The starting design was a 69-residue helical minibinder that lay with its third helix across a largely basic face of its target, the ribonuclease P protein component from Actinomyces.

Target sequence: MLSAPHRMLRSEDFAAAVKGGVRSGNRALVVHLNADDDGDNSPALVGVVVPKKQVARATHRNRIKRRLRALLAARVDLLPAGSRLVVRGLAGADGASSQQLARQLDRALARVGVAVPQSVSGQLAPGGESV

Starting design: RRRRRRYEYYYRLFFAYFNAFRRGGDAESYERDMRALARDFMRRARSREAEELAEIFLAIAEELIERRR

Predicted complex (target, then binder):
Amino acid sequence: MLSAPHRMLRSEDFAAAVKGGVRSGNRALVVHLNADDDGDNSPALVGVVVPKKQVARATHRNRIKRRLRALLAARVDLLPAGSRLVVRGLAGADGASSQQLARQLDRALARVGVAVPQSVSGQLAPGGESV
Amino acid sequence: RRRRRRYEYYYRLFFAYFNAFRRGGDAESYERDMRALARDFMRRARSREAEELAEIFLAIAEELIERRR
């Protein structure tokens, strides 16, 4: 999953990803990226949430979060140092395969300025697992 | 750093409610109070940014409640 230095834990970091950041959304997810910390070389922070209003069943929310965290762990090195990324899973993510989520995530990342190369776009988990 | 003074009040309340829950507060009360706070924030701020922040904070609370179980 996401390594400890990249885990977003503090509510202020979640807020910082949204306030003043850039946003890209589709039916499966919304990406919030804030990369405006000039000179900050700390690890990028990544957070994932799936609102109960979007996906009512807890087992479904947990599956979506697990899949999104695995996809993001495979992509985290593409994020600018010092950046904060929050991904919100939506109703359209429920029932989607990891491959479908990967395509939607990569599209959203590209729109906020994080290009995902083809060598990475097939990775569904860290450590080289591919479809 | 990019904080606006008008959101700081709600940020402090979200944090205060989280700390009360962490100290052993009731999960049902925490969920109810967080939903009310999120609604109030969205109503008063009247922006897409506030709606999304409220949704994120509520989703974090929902996850914390589930993990305690």
């Amino acid at each position: 999953m996401l390594s400890a230095p990249h885990r977003m834990l503090r509510s202020e970091d979640f807020a910082a990803a949204v306030k003043g950041g850039v946003r890209s959304g589709n039916r499966a997810l919304v990406v919030h990226l804030n990369a405006d910390d000039d000179g900050d070389n700390s690890p990028a922070l990544v957070g994932v949430v799936v609102p109960k209003k979007q996906v009512a069943r807890a087992t479904h929310r947990n599956r979506i979060k697990r899949r999104l965290r695995a996809l993001l762990a495979a992509r985290v090195d593409l994020l600018p140092a010092g950046s904060r990324l929050v991904v919100r899973g939506l109703a359209g993510a429920d029932g989607a395969s990891s491959q479908q989520l990967a395509r939607q995530l990569d599209r959203a990342l590209a729109r906020v300025g994080v290009a995902v190369p083809q060598s990475v776009s097939g990775q569904l988990a860290p450590g080289g697992e591919s479809v | 750093r990019r904080r606006r003074r008008r959101y700081e009040y709600y940020y402090r309340l979200f944090f205060a409610y989280f700390n009360a829950f962490r100290r052993g507060g009731d999960a049902e009360s925490y969920e109810r109070d967080m939903r009310a706070l999120a609604r109030d924030f969205m109503r008063r701020a009247r922006s897409r940014e506030a709606e999304e922040l409220a949704e994120i904070f509520l989703a974090i609370a929902e996850e914390l409640i589930e993990r305690r179980r």

All structures and changes in binding described here came from computational prediction rather than laboratory measurement.

In the middle of helix 3, the binder's Leu53, Ile56, Ala59 and Ile60 covered a hydrophobic patch formed by target Phe14, Ala15, Val18, Val49 and Pro51. Binder glutamates met the target's positive charges around it: Glu52 paired with Arg23 and Arg88, Glu55 with Arg88, Glu63 with Lys65 and Arg69, Glu66 with Arg61, and Glu31, from helix 2, with Lys52. The binder's Arg35, Arg48 and Arg67 sat near like charges on the target, while helix 1 made no persistent contact.

Trial 1 combined R12D and F18A in helix 1 with E62D in helix 3, and was predicted to be helpful. Binder Glu62 had hydrogen-bonded to the backbone of target Lys52, whereas the shorter aspartate formed a salt bridge with its side chain. Binder position 12 remained out of contact, Ala18 grazed target Ser11, and the binder's Phe15 settled against target Ala15. Either the new ion pair or the approach of helix 1 could have contributed, but no mutation was isolated. This design became the current lead.

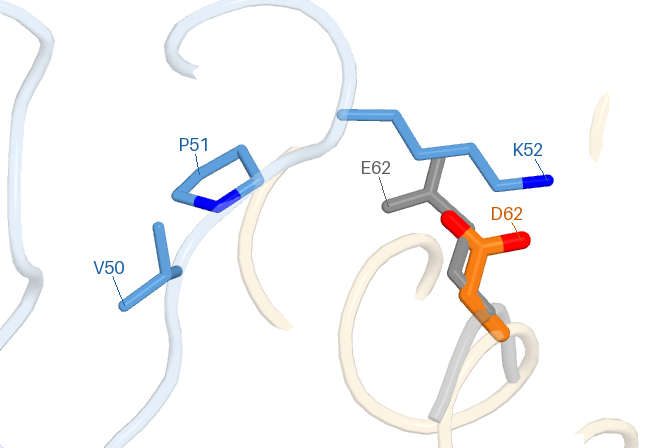
E62D beside target Val50, Pro51 and Lys52, with the old side chain in gray, the new one in orange and target residues in blue. Only one of the repeated predictions is pictured each time, with dashes for its possible hydrogen bonds; the text counts only contacts that most of the models share.

Trial 2, E55D in helix 3, was expected to reduce affinity. The glutamate had rested on target Pro51 and paired with Arg88, but the aspartate turned to target Lys53 instead. With the charge unchanged, the likely problem was reach, and the new pairing apparently did not make up for the old contacts. Glu55 stayed.

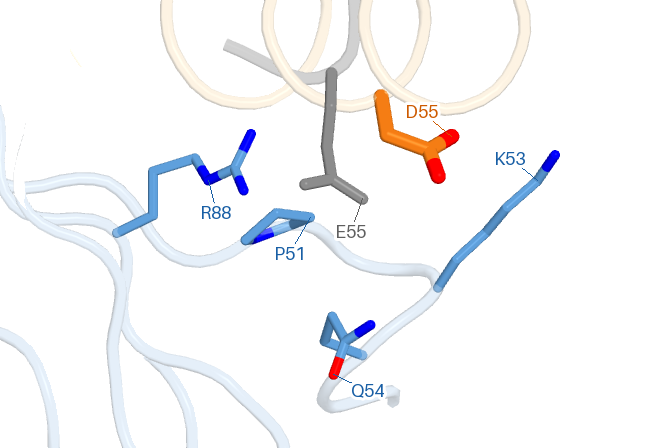
E55D with target Pro51, Lys53, Gln54 and Arg88.

In trial 3, R46G in the loop before helix 3 and E63N within that helix were together predicted to be very harmful. Binder Glu63 had formed salt bridges with target Lys65 and Arg69, while the neutral asparagine offered only hydrogen bonding to Lys65. Position 46 made no lasting contact in either form. The lost charge or a more flexible loop could have been responsible, and neither mutation was kept.

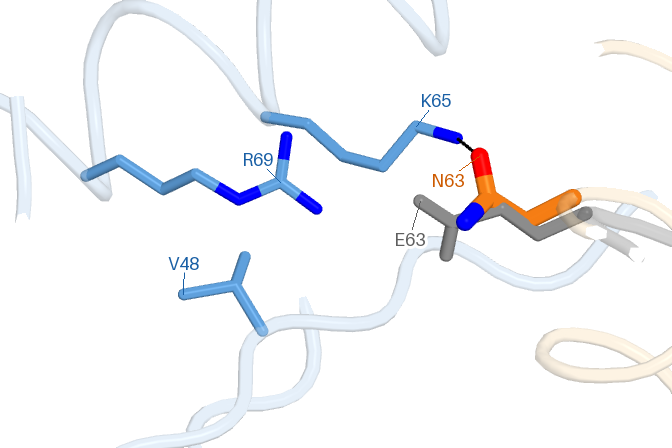
E63N with target Val48, Lys65 and Arg69.

Trial 4 introduced I56D in the middle of helix 3, which was expected to reduce affinity sharply. The isoleucine had lain against target Phe14 and Arg88; with aspartate there, the binder could not be placed reliably. Burying a carboxylate against a hydrophobic patch is costly, and the nearby arginine probably could not compensate.

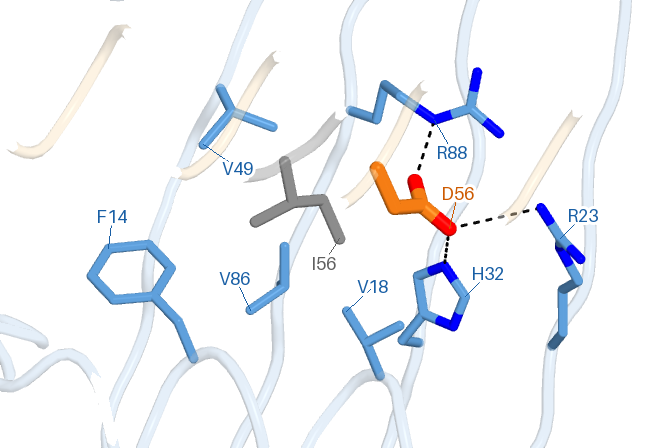
I56D among target residues including Phe14, Val18, Val49 and Arg88.

Trial 5 joined R1Q and R3F in the N-terminal tail to E63N, a combination predicted to be harmless, though no improvement. Neither tail position engaged the target before or after, and Asn63 again traded the salt bridges for hydrogen bonding to target Lys65. Losing that charge was therefore not always costly, unless the tail mutations offset it in a way the contacts did not show. The current lead was unchanged.

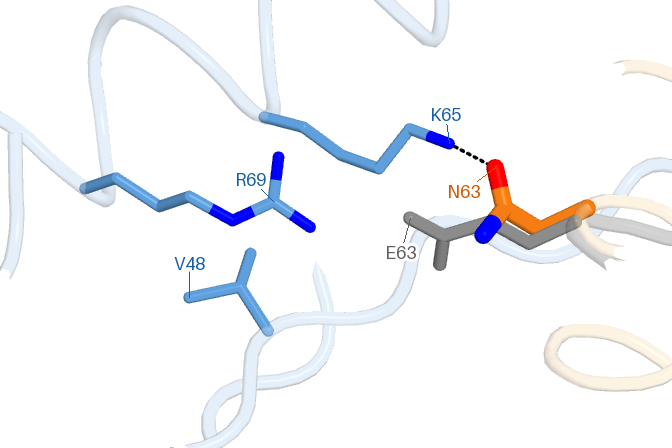
The E63N site, showing target Lys65 and Arg69 alongside Val48.

Trial 6 paired A45E in helix 2 with E63N, and a large reduction in affinity was expected. Asn63 behaved as before, and neither alanine nor glutamate at binder position 45 held a target contact. Glu45 might have disturbed the binder's own fold, but the contacts did not explain why this pair fared so differently from trial 5.

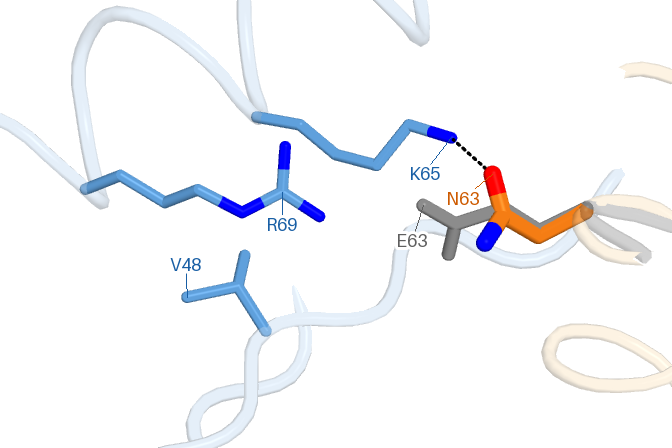
Binder mutation E63N near Val48, Lys65 and Arg69 of the target.

Trial 7 made R6E in the tail, Y10W in helix 1 and E63S, and was predicted to be harmful. Serine, like asparagine, hydrogen-bonded to target Lys65 in place of the salt bridges, while positions 6 and 10 stayed off the target. Elsewhere, binder Tyr7 and Tyr11 gained contacts, but Phe15 left target Glu12 and Ala15, and binder Asp62 lost its ion pair with target Lys52. The cost could not be assigned to any one mutation.

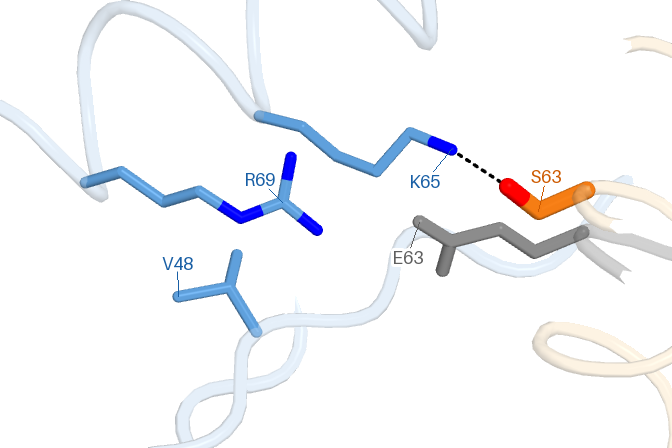
E63S with target Val48, Lys65 and Arg69.

E63H stood alone in trial 8 and was predicted to be strongly harmful. The histidine leaned onto target Phe14 and Val49, giving up the glutamate's salt bridges with Lys65 and Arg69, and binder Arg67 shifted from the vicinity of target Arg69 toward Arg7. A bulky, mostly neutral ring seemed a poor substitute for a flexible acid where the hydrophobic patch met its basic rim.

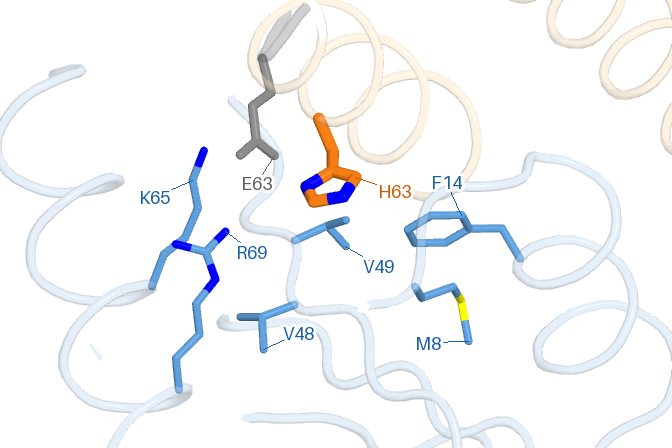
E63H among target residues including Phe14, Val49, Lys65 and Arg69.

For trial 9, E52F near the start of helix 3, the expectation was a steep drop in affinity. Binder Glu52 had lain against target Arg23 and Arg88 and paired with their charges. The phenylalanine variant had no dependable binding position, which suggested that an aromatic ring could not replace an acid beside these arginines.

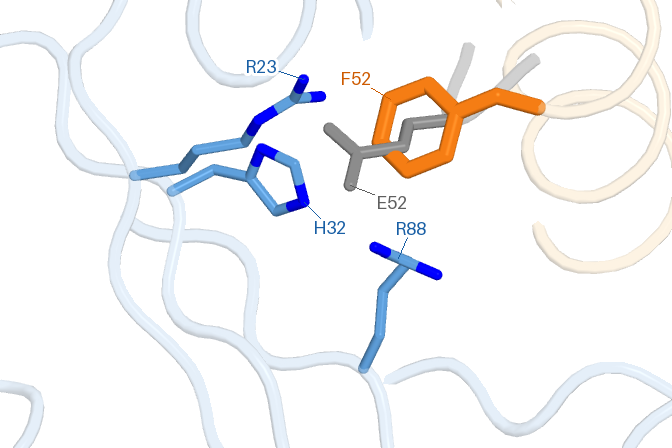
E52F with target Arg23, His32 and Arg88.

Trial 10 spread L53M, E55Q and E66I along helix 3 and was predicted to be very harmful. On the target, Ala15 and Val18 had supported the binder's leucine, and Arg88 and Arg61 had paired with its glutamates. The new complex was too uncertain for contacts to be read. Removing acids from a helix facing so many positive charges was a plausible cause, although the methionine could also have mattered.

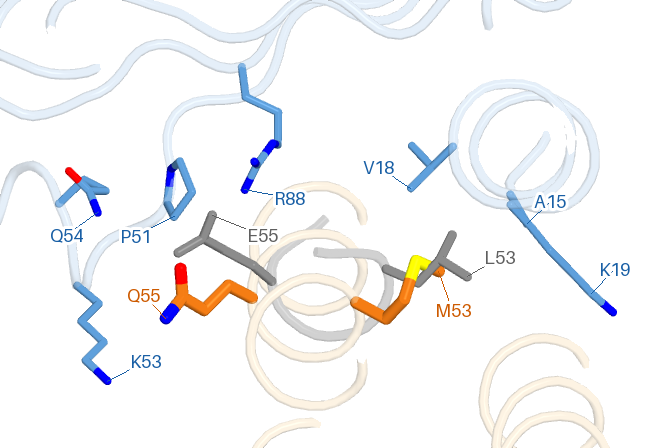
E55Q and L53M with target residues including Ala15, Val18, Pro51 and Arg88.

Trial 11, still built on the design from trial 1, made I56L and D62E in helix 3 and was expected to enhance affinity. Leu56 stayed against target Arg88 but exchanged Phe14 for Val18, and the restored Glu62 paired with target Arg61 instead of Lys52. Helix 1 also engaged further: binder Tyr11 met target Val18, Asp12 formed a salt bridge with target Lys19, and Phe15 reached target Phe14. Unlike aspartate, leucine kept position 56 hydrophobic, and its shape may have let the helices reseat, though the two mutations were not separated. Both were carried into the current lead.

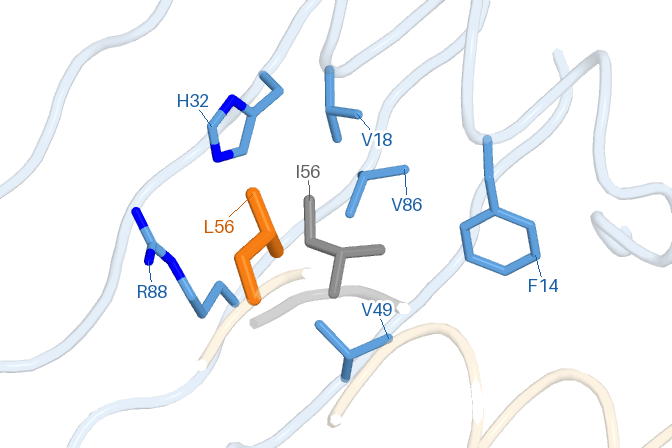
I56L among target residues including Phe14, Val18, Val49 and Arg88.

Trial 12 brought together R3V in the tail with A59M and E62I in helix 3, and was predicted to do substantial harm. The small Ala59 had fitted against target Val49 and Pro51, Glu62 had paired with target Arg61, and binder Arg3 had had no regular partner. No trustworthy arrangement emerged for the variant. Crowding by methionine and loss of the acid were both reasonable suspects.

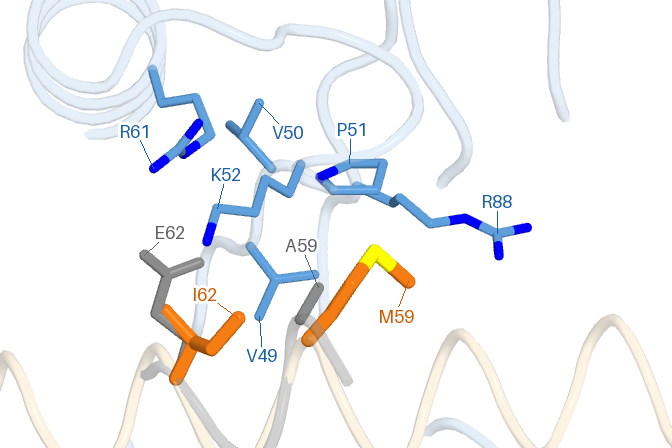
A59M and E62I with target residues including Val49, Pro51, Lys52 and Arg61.

In trial 13, N19G in helix 1 was predicted to be helpful. The asparagine had hydrogen-bonded to target Ser11, which the glycine only brushed. Since glycine usually destabilizes a helix and a hydrogen bond was lost, the local contacts offered no obvious explanation. Perhaps removing the side chain let helix 1 sit more comfortably on the target. This variant became the current lead.

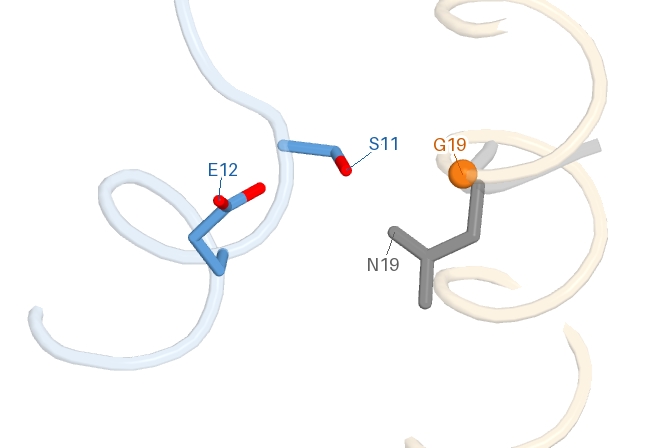
N19G with target Ser11 and Glu12.

Trial 14 combined R3F in the tail with E8D in helix 1 and was expected to reduce affinity greatly. Binder Glu8 had lain along target Lys19 and paired with its charge, whereas the shorter aspartate lost touch. Phe3 found no stable partner. The binder's Arg5 also lost its hydrogen bonds to the backbone of target Lys19 and Gly21, and Phe15 came off target Val18. Either mutation could have loosened this end of the interface.

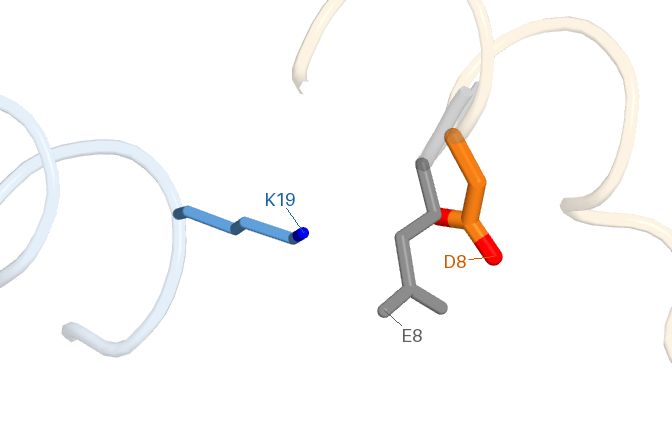
E8D beside target Lys19.

Trial 15 tested R3F by itself, and it too was predicted to be very harmful. Where the arginine had been free, Phe3 now rested on target Lys19, while binder Glu8 no longer lay against that lysine and Arg5 lost its hydrogen bonds to the target backbone. The ring may have disrupted a more useful polar arrangement. R3F had been part of a harmless combination in trial 5, so its cost probably depended on the surrounding sequence and pose.

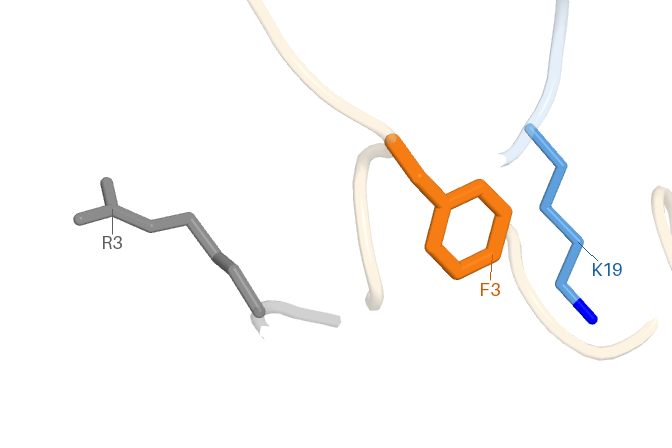
R3F beside target Lys19, with the old binder superimposed on the new pose.

A18N in helix 1, the mutation of trial 16, was expected to weaken binding considerably. The alanine had only skimmed target Ser11, and the asparagine made fuller contact with it. However, binder Arg5 let go of the backbone of target Lys19 and Gly21, and Phe15 left target Val18. Together with N19G, this suggested that small side chains near target Ser11 suited this seating of helix 1.

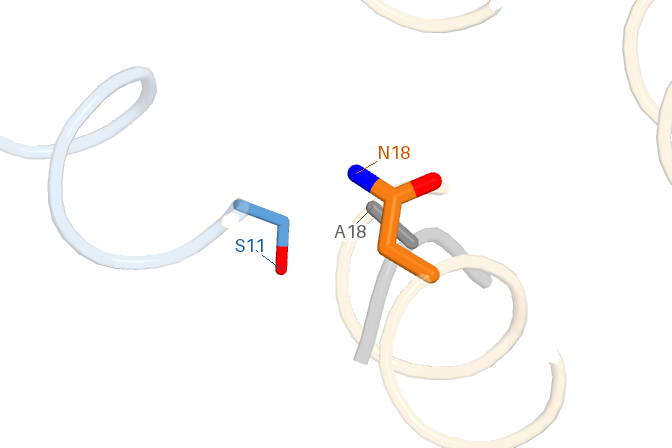
A18N beside target Ser11.

Trial 17 made R3F in the tail, Y11I in helix 1 and R67A at the end of helix 3, and was predicted to be strongly harmful. Ile11 kept the tyrosine's contact with target Lys19 but not with Val18. Ala67 removed a positive charge near target Arg7 and Arg69, at the price of most of the contact with Leu9. Phe3 only grazed the target, and the contacts of binder Arg5 and Glu8 suffered as in trial 15. Because R3F alone had been so costly, the other mutations could not be judged.

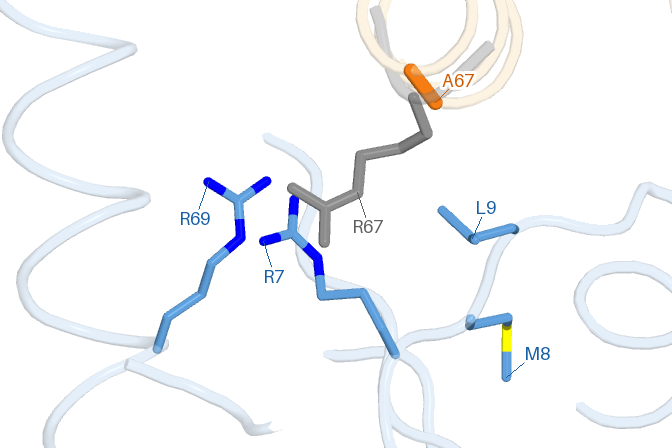
R67A with target Arg7, Met8, Leu9 and Arg69.

The best design overall was that of trial 13, which was expected to bind far better than the start and had a confidently predicted interface. It carried R12D, F18A, N19G and I56L, with position 62 back at its original glutamate.

Final design: RRRRRRYEYYYDLFFAYAGAFRRGGDAESYERDMRALARDFMRRARSREAEELAELFLAIAEELIERRR

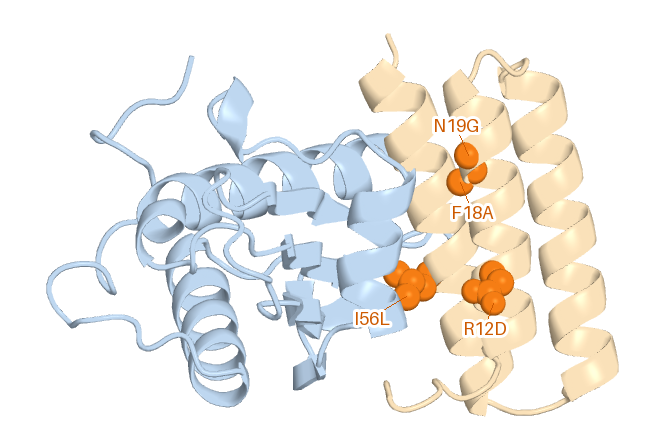
The final complex, with the target in pale blue, the binder in pale orange and side chains that differ from the start as orange spheres.

Against this target, the predictions favored a closely fitted hydrophobic center surrounded by acids. The binder's Tyr11, Phe15, Leu56, Ala59, Ile60 and Leu64 covered target Phe14, Val18, Val49 and Pro51, with an aliphatic side chain preferred at position 56 and probably a small one at 59. Glutamate was favored at binder position 52 for target Arg23 and Arg88, at 55 beside target Pro51, and at 63 for target Lys65 and Arg69, although one combination tolerated asparagine there. Binder Glu31, Glu62 and Glu66 completed the acidic rim. At the N-terminal end, the favored arrangement gathered binder Arg5, Glu8 and Asp12 around target Lys19, and farther along helix 1 it left small residues at positions 18 and 19 opposite target Ser11.

The predictions argued against a charge at binder position 56, a shortened acid at 55, rings in place of the acids at 52 or 63, asparagine at 18, and phenylalanine at 3 once the tail had engaged the target backbone. A new contact at the mutated site was a poor guide by itself, since the predicted gains owed as much, it seemed, to how the neighboring residues were allowed to sit.